# Binder mutations against a luciferase-like domain-containing protein

The target is a luciferase-like domain-containing protein from Alphaproteobacteria.

Target sequence: MRFGWLTLSLSSSPDQDKSNIEQVLLQAQEAEKLGFQDVWLTEHYFTGESVYNDAILFAAALAMRTNSIRIGFSVVQMPFHHPIRLATQLALLDNLSNGRIDVGIGKGTVFNEYEFIGYGLRSDDSQERAREGYEILEKAWAGGGFKYEGKFYTLQVPEIRPRPVQRPGPPIWRSVISPESFVECGRLAIPILTARLPLESITDRWSLYKKGLKEGGHSPAIQNKLLRQNALWRNVYVAESDDQAENELMELLIETREHMMAIRRDLNPEDFVPRPETLNAWTDPNVGHEEGASMAMKTGSLYGSPETVKEQIAELENVGVSHLLCQTGFGAMDTEKHMNSIRTFGQQVMPNFM

Starting binder sequence: MTPAEKSIIKVRDFLENYPPHSLMGPKDIKILNLIRILLEELEDKVASGDTSPEVQQQEQDIREELDAFMAKFNARMAANEAAAEAEAAAQ

The two are predicted to dock like this:
Amino acid sequence: MRFGWLTLSLSSSPDQDKSNIEQVLLQAQEAEKLGFQDVWLTEHYFTGESVYNDAILFAAALAMRTNSIRIGFSVVQMPFHHPIRLATQLALLDNLSNGRIDVGIGKGTVFNEYEFIGYGLRSDDSQERAREGYEILEKAWAGGGFKYEGKFYTLQVPEIRPRPVQRPGPPIWRSVISPESFVECGRLAIPILTARLPLESITDRWSLYKKGLKEGGHSPAIQNKLLRQNALWRNVYVAESDDQAENELMELLIETREHMMAIRRDLNPEDFVPRPETLNAWTDPNVGHEEGASMAMKTGSLYGSPETVKEQIAELENVGVSHLLCQTGFGAMDTEKHMNSIRTFGQQVMPNFM
Amino acid sequence: MTPAEKSIIKVRDFLENYPPHSLMGPKDIKILNLIRILLEELEDKVASGDTSPEVQQQEQDIREELDAFMAKFNARMAANEAAAEAEAAAQ
């Protein structure tokens, strides 16, 4: 099992922003020491949900504070960046990190219309913007000059420098949730980052990715590598007992959901309506916070004593999960409690699977 | 060094130093990405101490993919050179 550490740096007030940013640096160094193979940064704006944003600028500090851990983005929100500036920033970061960069790309969070509006955009064209941005990144890192003519970008670009250290560029991953996206990424041999899928859904989603790999005519070696590389997100909370872990994580998830739903209610346009197919107990504003948090805990979390969490990871291994993105911080969680959670998982659980 | 270790070094060196990108099309970049994925799998197997026949096959598969890429690239270089000579001779 490959373990990645995934973090959001929620700050409950501006007075705590600096401290939370500093703690992420310390937490990433501890994660490296414990044997996490990668760290994953998110991109969220305006609300204190992730105060280390701009994530690319922050990743430069991370690269200088770490030695071997890979630094990934889960994800870069492509519509919010000019693609030439982004290509240049990621190439410089790849040089600063000596080739430790993984670039997960996304099209924006479908529930956070206020983020698009803050950038003078709307979410309705985000997928096409992201597609053009992806094409431009590949062309920019290929080296040499190029011209691009699309719906959103008309460019005449000289050679981009610095060049990335990783060739032909930093690995690009896609965030996928829909069944169609699993097949598409398999066909294109694109490594994936996926959401907190229920245990019973993982086998079917992995089978769709495998179907795509076969449709693309990819060799067994490519298939094996990508199936081991593809990553699943989980909340992780370890305590001395199962009852303690359950009670504490439930409280943290309720707080997280309350904050998230209040932000979306207050900042999204009044006429914004999420697509029905994206709704579940966690995401539906008409579902109570306790019911939503319970769903996220029971279907998307590894929690309990070290022994119980080991059993939960073994179940994921048995259905074909080889790479876990472990989120260990929730809500306005106390920073010392968060660091102790990272250490407990790294010392008492991870060695069994390494 | 084993054949797999020699091929890892050769392919990694090629990826770092491949021909000027002005001669590379979008299809060439996609092929280079597939070669990188193959290389990463071979590196993982060698690092794990895997000595199975699959390692030998994967080493051969990467060599064949690299050779096929270079053959196509060299053919395009030769065609471009011939076209440039013909244009110069017409002046």
């Amino acid at each position: 099992m490959r373990f990645g550490w995934l973090t959001l740096s929620l700050s409950s007030s501006p007075d705590q922003d600096k401290s939370n940013i500093e703690q992420v640096l310390l937490q990433a160094q501890e994660a490296e020491k414990l044997g996490f193979q990668d760290v994953w940064l998110t991109e969220h704006y305006f609300t204190g949900e992730s105060v280390y944003n701009d994530a690319i600028l922050f990743a430069a500090a991370l690269a200088m504070r770490t030695n071997s851990i890979r630094i990934g983005f889960s994800v870069v929100q492509m519509p919010f960046h000019h693609p030439i500036r982004l290509a240049t920033q990621l190439a410089l970061l790849d040089n600063l990190s000596n080739g430790r960069i993984d670039v997960g790309i996304g099209k924006g969070t479908v529930f956070n219309e206020y983020e698009f509006i803050g950038y003078g955009l709307r979410s309705d064209d985000s997928q096409e913007r992201a597609r053009e941005g992806y094409e431009i990144l590949e062309k920019a890192w290929a080296g040499g000059g190029f011209k691009y003519e699309g719906k959103f970008y008309t460019l005449q670009v000289p050679e981009i420098r610095p060049r990335p250290v990783q060739r032909p560029g930093p690995p690009i991953w896609r965030s996928v949730i829909s069944p169609e996206s699993f097949v598409e990424c398999g066909r294109l041999a694109i490594p994936i980052l996926t959401a907190r899928l229920p245990l019973e859904s993982i086998t079917d989603r992995w089978s769709l990715y495998k179907k795509g790999l076969k449709e693309g005519g990819h060799s067994p070696a490519i298939q094996n590598k990508l199936l081991r590389q593809n990553a699943l997100w989980r909340n992780v909370y370890v305590a001395e007992s199962d009852d303690q872990a359950e009670n504490e994580l439930m409280e943290l998830l309720i707080e997280t959901r309350e904050h998230m739903m209040a932000i979306r209610r207050d900042l999204n346009p009044e006429d914004f309506v999420p697509r029905p197919e994206t709704l579940n107990a966690w995401t539906d504003p008409n579902v109570g916070h306790e019911e939503g948090a319970s769903m996220a805990m029971k279907t998307g979390s590894l929690y309990g004593s070290p022994e119980t969490v080991k059993e939960q990871i073994a179940e994921l291994e048995n259905v074909g999960v080889s790479h876990l993105l472990c989120q260990t911080g929730f809500g306005a969680m106390d920073t010392e409690k968060h660091m102790n959670s990272i250490r407990t998982f790294g010392q008492q659980v991870m060695p069994n699977f390494m | 060094m084993t054949p797999a270790e020699k091929s890892i070094i050769k392919v990694r060196d090629f990826l770092e130093n491949y021909p000027p990108h002005s001669l590379m099309g979008p299809k060439d970049i996609k092929i280079l990405n597939l070669i990188r994925i193959l290389l990463e799998e071979l590196e993982d197997k060698v690092a794990s101490g895997d000595t199975s026949p699959e390692v030998q096959q994967q080493e051969q598969d990467i060599r064949e993919e690299l050779d096929a890429f270079m053959a196509k690239f060299n053919a395009r270089m030769a065609a471009n050179e011939a076209a440039a000579e013909a244009e110069a001779a017409a002046q």

All structures and binding outcomes here are computed predictions, not measurements.

## Trial 1: I29L and E59M

The starting binder is the first template. How does it respond to I29L in helix 2 and E59M in helix 3?

Result: Predicted affinity is much lower, and no reliable pose emerges. In the template, I29 rests on target A142 and P168, while E59 has no consistent partner. Leucine keeps the hydrophobic character and methionine removes a charge, but the contacts do not explain the drop.

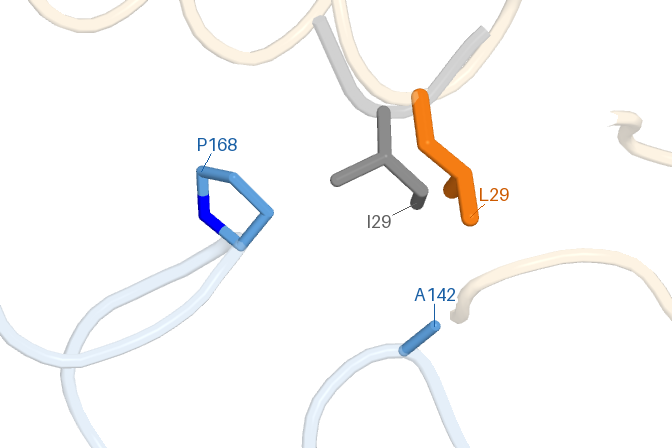
I29L on the template's pose near target A142 and P168, with the old side chain gray, the new orange and target residues blue. Each close-up shows one of several predicted models, with close polar atoms joined by dashes; only those that persist from model to model count as bonds in the text.

## Trial 2: L32V and E40Y

What happens with L32V and E40Y, both in helix 2?

Result: The pair is predicted to be severely damaging, leaving placement uncertain. Binder L32 lies against target P168, and binder E40 against target K225. Valine may be too short, or tyrosine may suit the lysine less than an acid does.

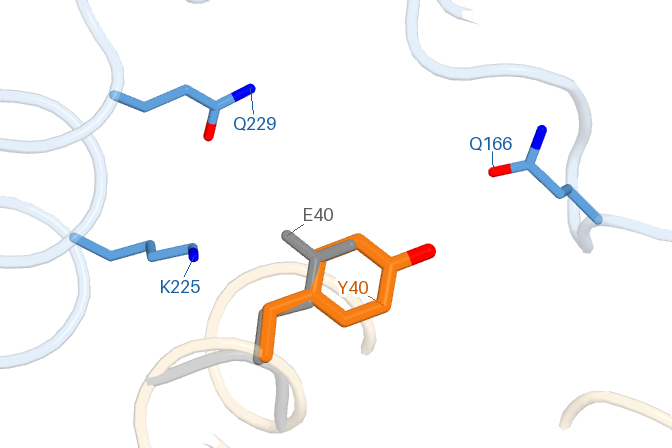
E40Y on the template's pose, with target Q166, K225 and Q229.

## Trial 3: N33M and R36F

What if N33M and R36F make helix 2 more hydrophobic?

Result: The mutations are predicted to be tolerated, with no clear gain, so the template stays. Originally, binder N33 and R36 meet target P168 and P171, respectively. In the variant's different pose, M33 only grazes target R167 and F36 finds no lasting partner.

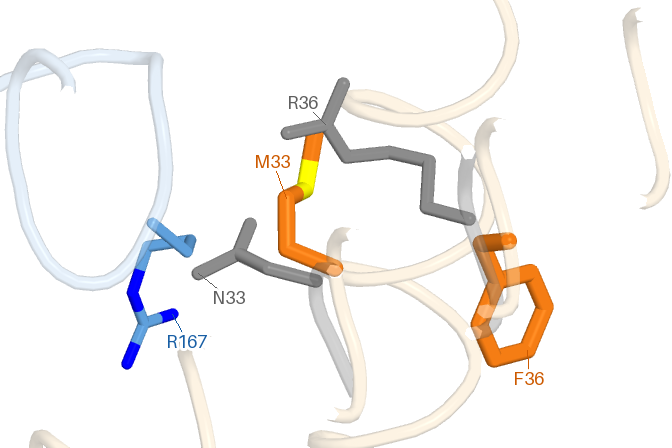
R36F and N33M near target R167, with the old binder overlaid on the new pose.

## Trial 4: L15F, H21S and K30F

How do L15F in helix 1, H21S in the following loop and K30F in helix 2 fare together?

Result: They are computed to be highly unfavorable, with no dependable pose. Binder L15 brushes target R167, H21 sits on target A142 and G143, and K30 forms a salt bridge with target E138. Phenylalanine cannot keep that bridge, one possible cause among three changes.

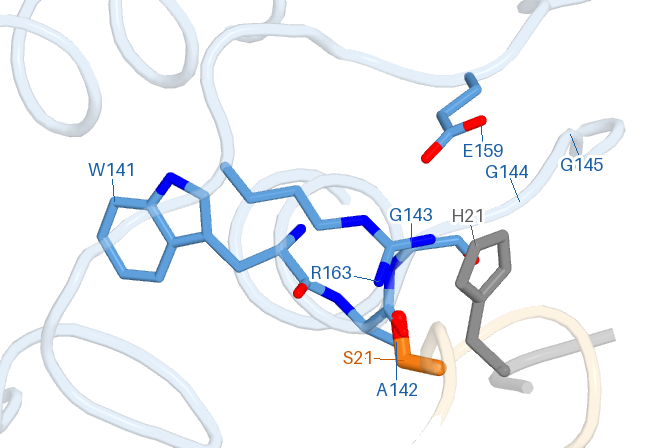
H21S on the template's pose, with target A142, G143 and their neighbors.

## Trial 5: H21F, E40D and E41L

What follows from pairing loop mutation H21F with E40D and E41L in helix 2?

Result: Predicted affinity falls sharply, and the binding mode is unresolved. Binder E41 leans on target A221 and K225 and pairs with target R228, a charge interaction leucine cannot make. The larger ring at 21 and shorter acid at 40 may also contribute.

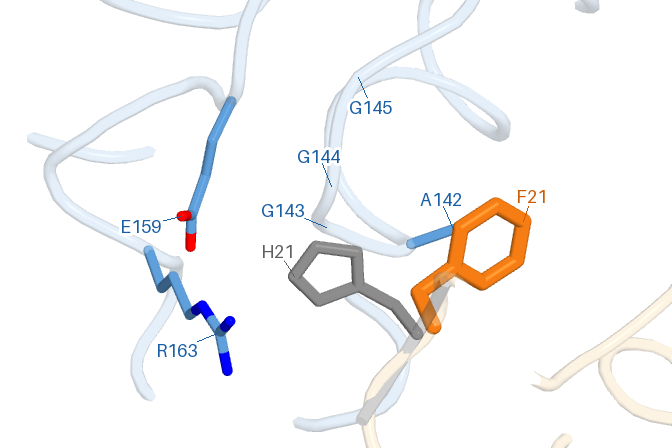
H21F on the template's pose beside target A142, G143 and G144.

## Trial 6: N33D and L34M

What do neighboring helix 2 mutations N33D and L34M do?

Result: They are predicted to be very damaging, and no trustworthy pose remains. Binder N33 contacts target P168, and binder L34 target I222. Aspartate might be repelled by nearby target E138, while flexible methionine might fit less snugly.

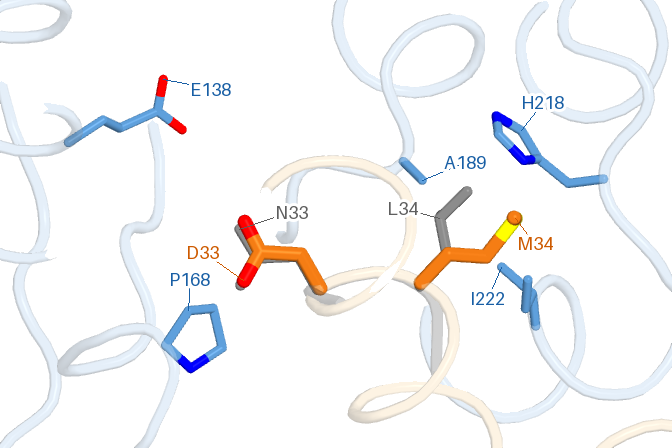
L34M and N33D on the template's pose, with target E138, P168 and I222.

## Trial 7: R36N and I37N

What about two asparagines in helix 2, R36N and I37N?

Result: The combination is computed to be strongly unfavorable and cannot be placed reliably. Binder R36 lies on target P171, while I37 nestles among target I222, K225 and L226. Short, polar asparagine probably replaces this packing poorly, and it also favors helices less.

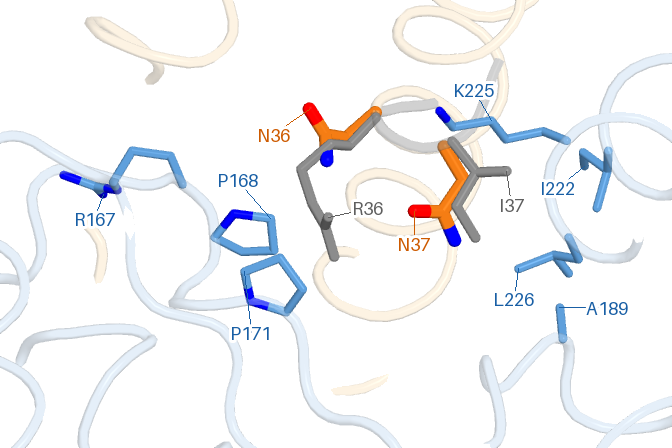
I37N and R36N on the template's pose, with target P171, I222, K225 and L226.

## Trial 8: Y18R, H21M and L34V

How does the binder take Y18R and H21M in the loop, plus L34V in helix 2?

Result: Predicted affinity is far lower, without a credible pose. Binder Y18 rests against target R167, so arginine could introduce repulsion. Losing the H21 ring beside target A142, or shortening L34 at target I222, could matter too.

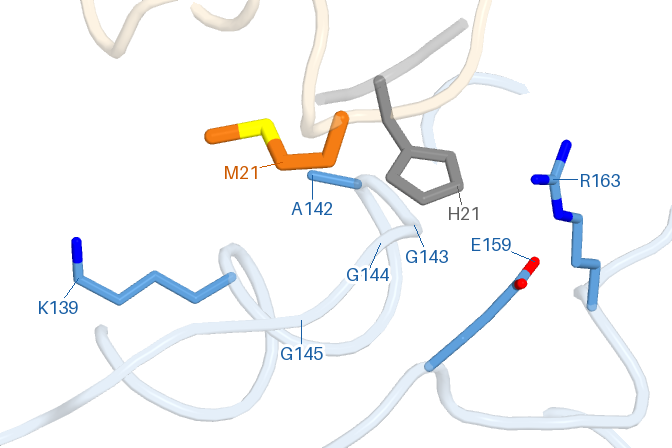
H21M on the template's pose, with target A142, G143 and surrounding residues.

## Trial 9: L34M and R36E

What if L34M accompanies the charge reversal R36E?

Result: This is predicted to be heavily damaging, with the pose again uncertain. Glutamate has less reach than binder R36 toward target P171. L34M, at target I222, is shared with trial 6 and so falls under suspicion, although it never appears alone.

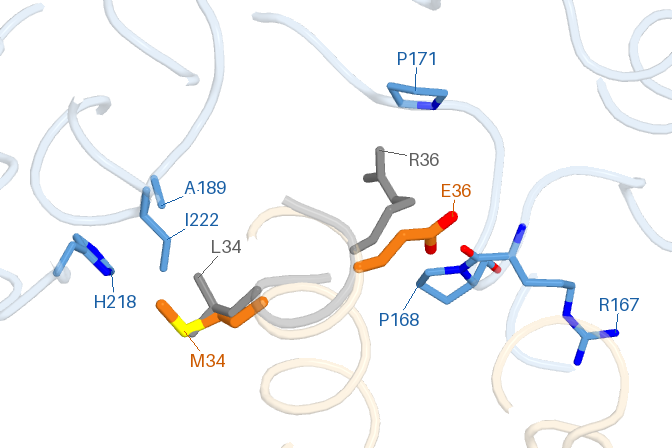
R36E and L34M on the template's pose, with target P168, P171 and I222.

## Trial 10: L32T and E40L

How do L32T and E40L affect helix 2?

Result: They are computed to be very unfavorable, yielding no convincing pose. As in trial 2, the binder trades a leucine on target P168 for something smaller and loses an acid beside target K225. Either could be responsible.

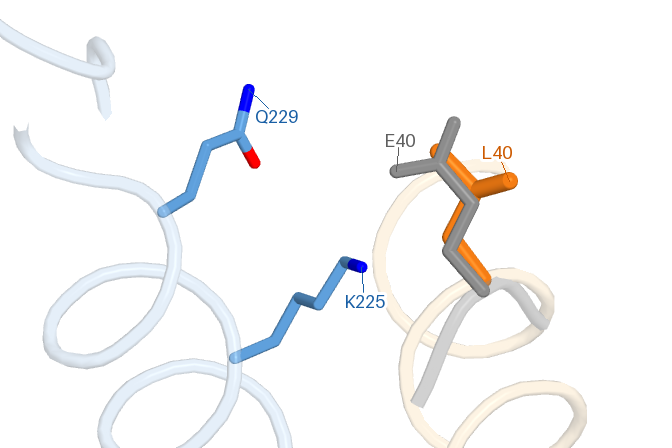
E40L on the template's pose near target K225 and Q229.

## Trial 11: I29L, K30R and Q58E

What comes of I29L and K30R in helix 2 with Q58E in helix 3?

Result: Predicted affinity is higher, and this variant becomes the template. Binder L29 retains the contacts with target A142 and P168, so leucine alone seems an unlikely explanation for trial 1. Binder R30 keeps the salt bridge to target E138, adds a hydrogen bond to the target's L188 backbone and presses against L188 and I190. Binder position 58 lets go of target A221.

The pose shifts: binder K27 and N33 gain hydrogen bonds to the target backbone, while Y18, R36 and I37 each lose a packing contact. Arginine's reach plausibly helps, but its effect is not isolated.

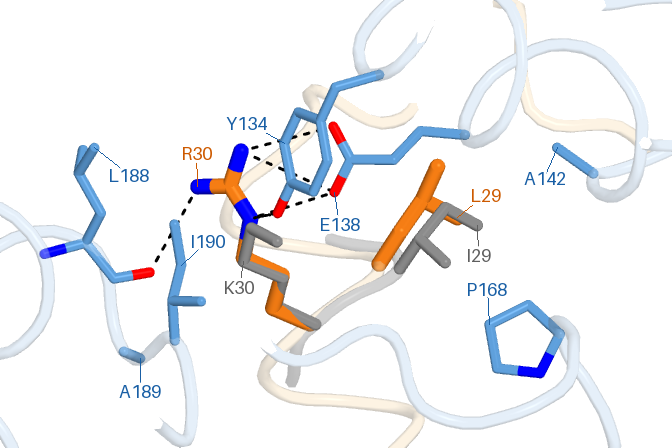
K30R and I29L near target E138, A142, P168 and L188, with the old binder overlaid on the new pose.

## Trial 12: H21A and F69K

Where do H21A in the loop and F69K in helix 3 lead?

Result: The pair is predicted to be highly advantageous and joins the template. Binder H21 touched target A142 and hydrogen-bonded to the G143 backbone; A21 bonds to G143 backbone to backbone. Binder F69 had no stable partner, and K69 merely skims target I222.

As the pose moves, binder L15 and E16 settle on target R167, with E16 forming a salt bridge, while L29 loses its packing and K27 its hydrogen bond. Alanine may let the loop sit closer. However, serine brought no gain in trial 4's combination, and F69K may share the credit.

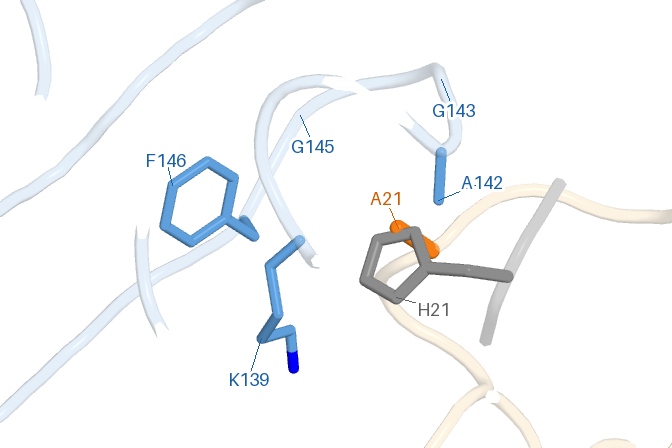
H21A with target K139, A142, G143, G145 and F146.

## Trial 13: Y18G and L38A

What is the effect of Y18G in the loop and L38A in helix 2?

Result: Predicted affinity drops steeply, so the template stands. Binder Y18 packs against target A142 and hydrogen-bonds to its backbone and to target R163; G18 holds none of these. Binder position 38 moves from target I222 to K225. Despite some new contacts, the shifted pose loses the hydrogen bonds from binder A21 and M24, suggesting that tyrosine helps brace the loop.

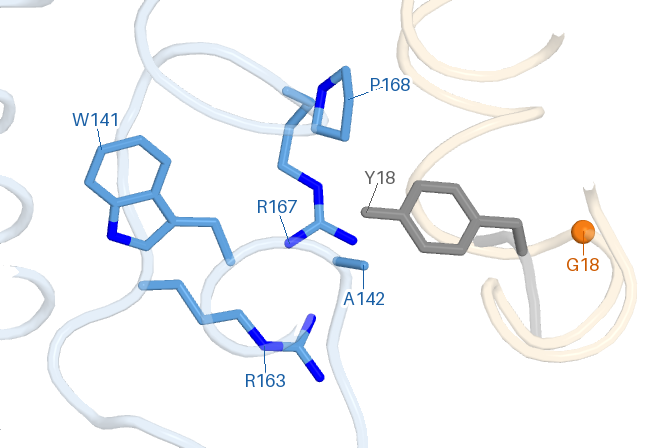
Y18G with target W141, A142, R163, R167 and P168.

## Trial 14: L32F and E41I

How do L32F and E41I in helix 2 compare with the template?

Result: They are computed to be unfavorable and are dropped. Binder F32 still meets target P168. Binder I41 keeps target K225 and adds A221, but forfeits the R228 salt bridge. Binder Y18 and N33 also lose hydrogen bonds, and L34 leaves target I222. Together with trial 5, this suggests that the acid at 41 matters.

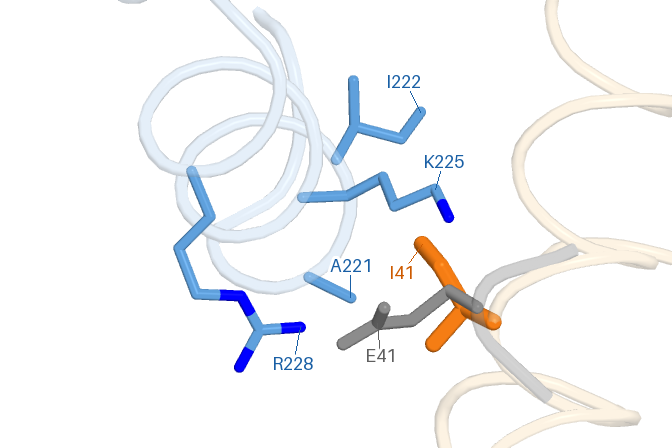
E41I with target A221, I222, K225 and R228.

## What this target wants from a binder

The best design comes from trial 12 and carries H21A, I29L, K30R, Q58E and F69K. Its predicted affinity is far above the starting binder's, and its interface is modelled with confidence.

Final binder sequence: MTPAEKSIIKVRDFLENYPPASLMGPKDLRILNLIRILLEELEDKVASGDTSPEVQQEEQDIREELDAKMAKFNARMAANEAAAEAEAAAQ

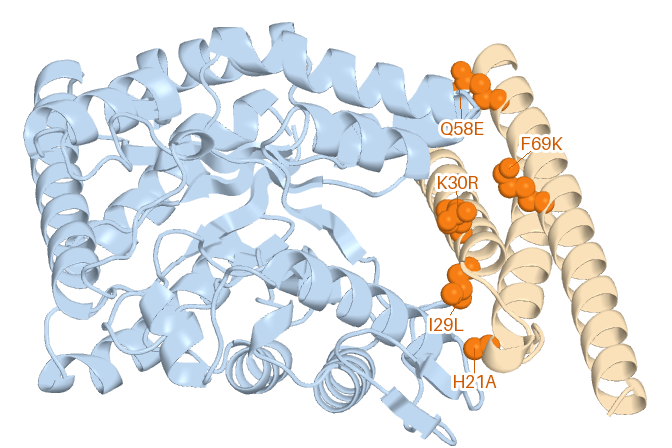
The final complex, with the target pale blue, the binder pale orange and side chains that differ from the start as orange spheres.

In and before the binder's loop, the predictions favor L15 and acidic E16 against target R167, tyrosine at 18 for target A142 and R163, and backbone hydrogen bonds from A21 and M24 to target G143 and K139.

Along binder helix 2, they favor long side chains at R30, L32 and R36 against target L188, P168 and P171, and polar N33 for target E138. Hydrophobic L34, I37 and L38 cover target I222, while acidic E41 and D44 pair with target R228 and K225. In helix 3, binder I62 meets target A221 and E65 hydrogen-bonds to target S219.

The predictions argue against replacing binder Y18, shrinking the hydrophobic side chains at 32, 34, 37 and 38, or neutralizing E40 and E41. Every trial combines mutations, so these preferences remain inferences.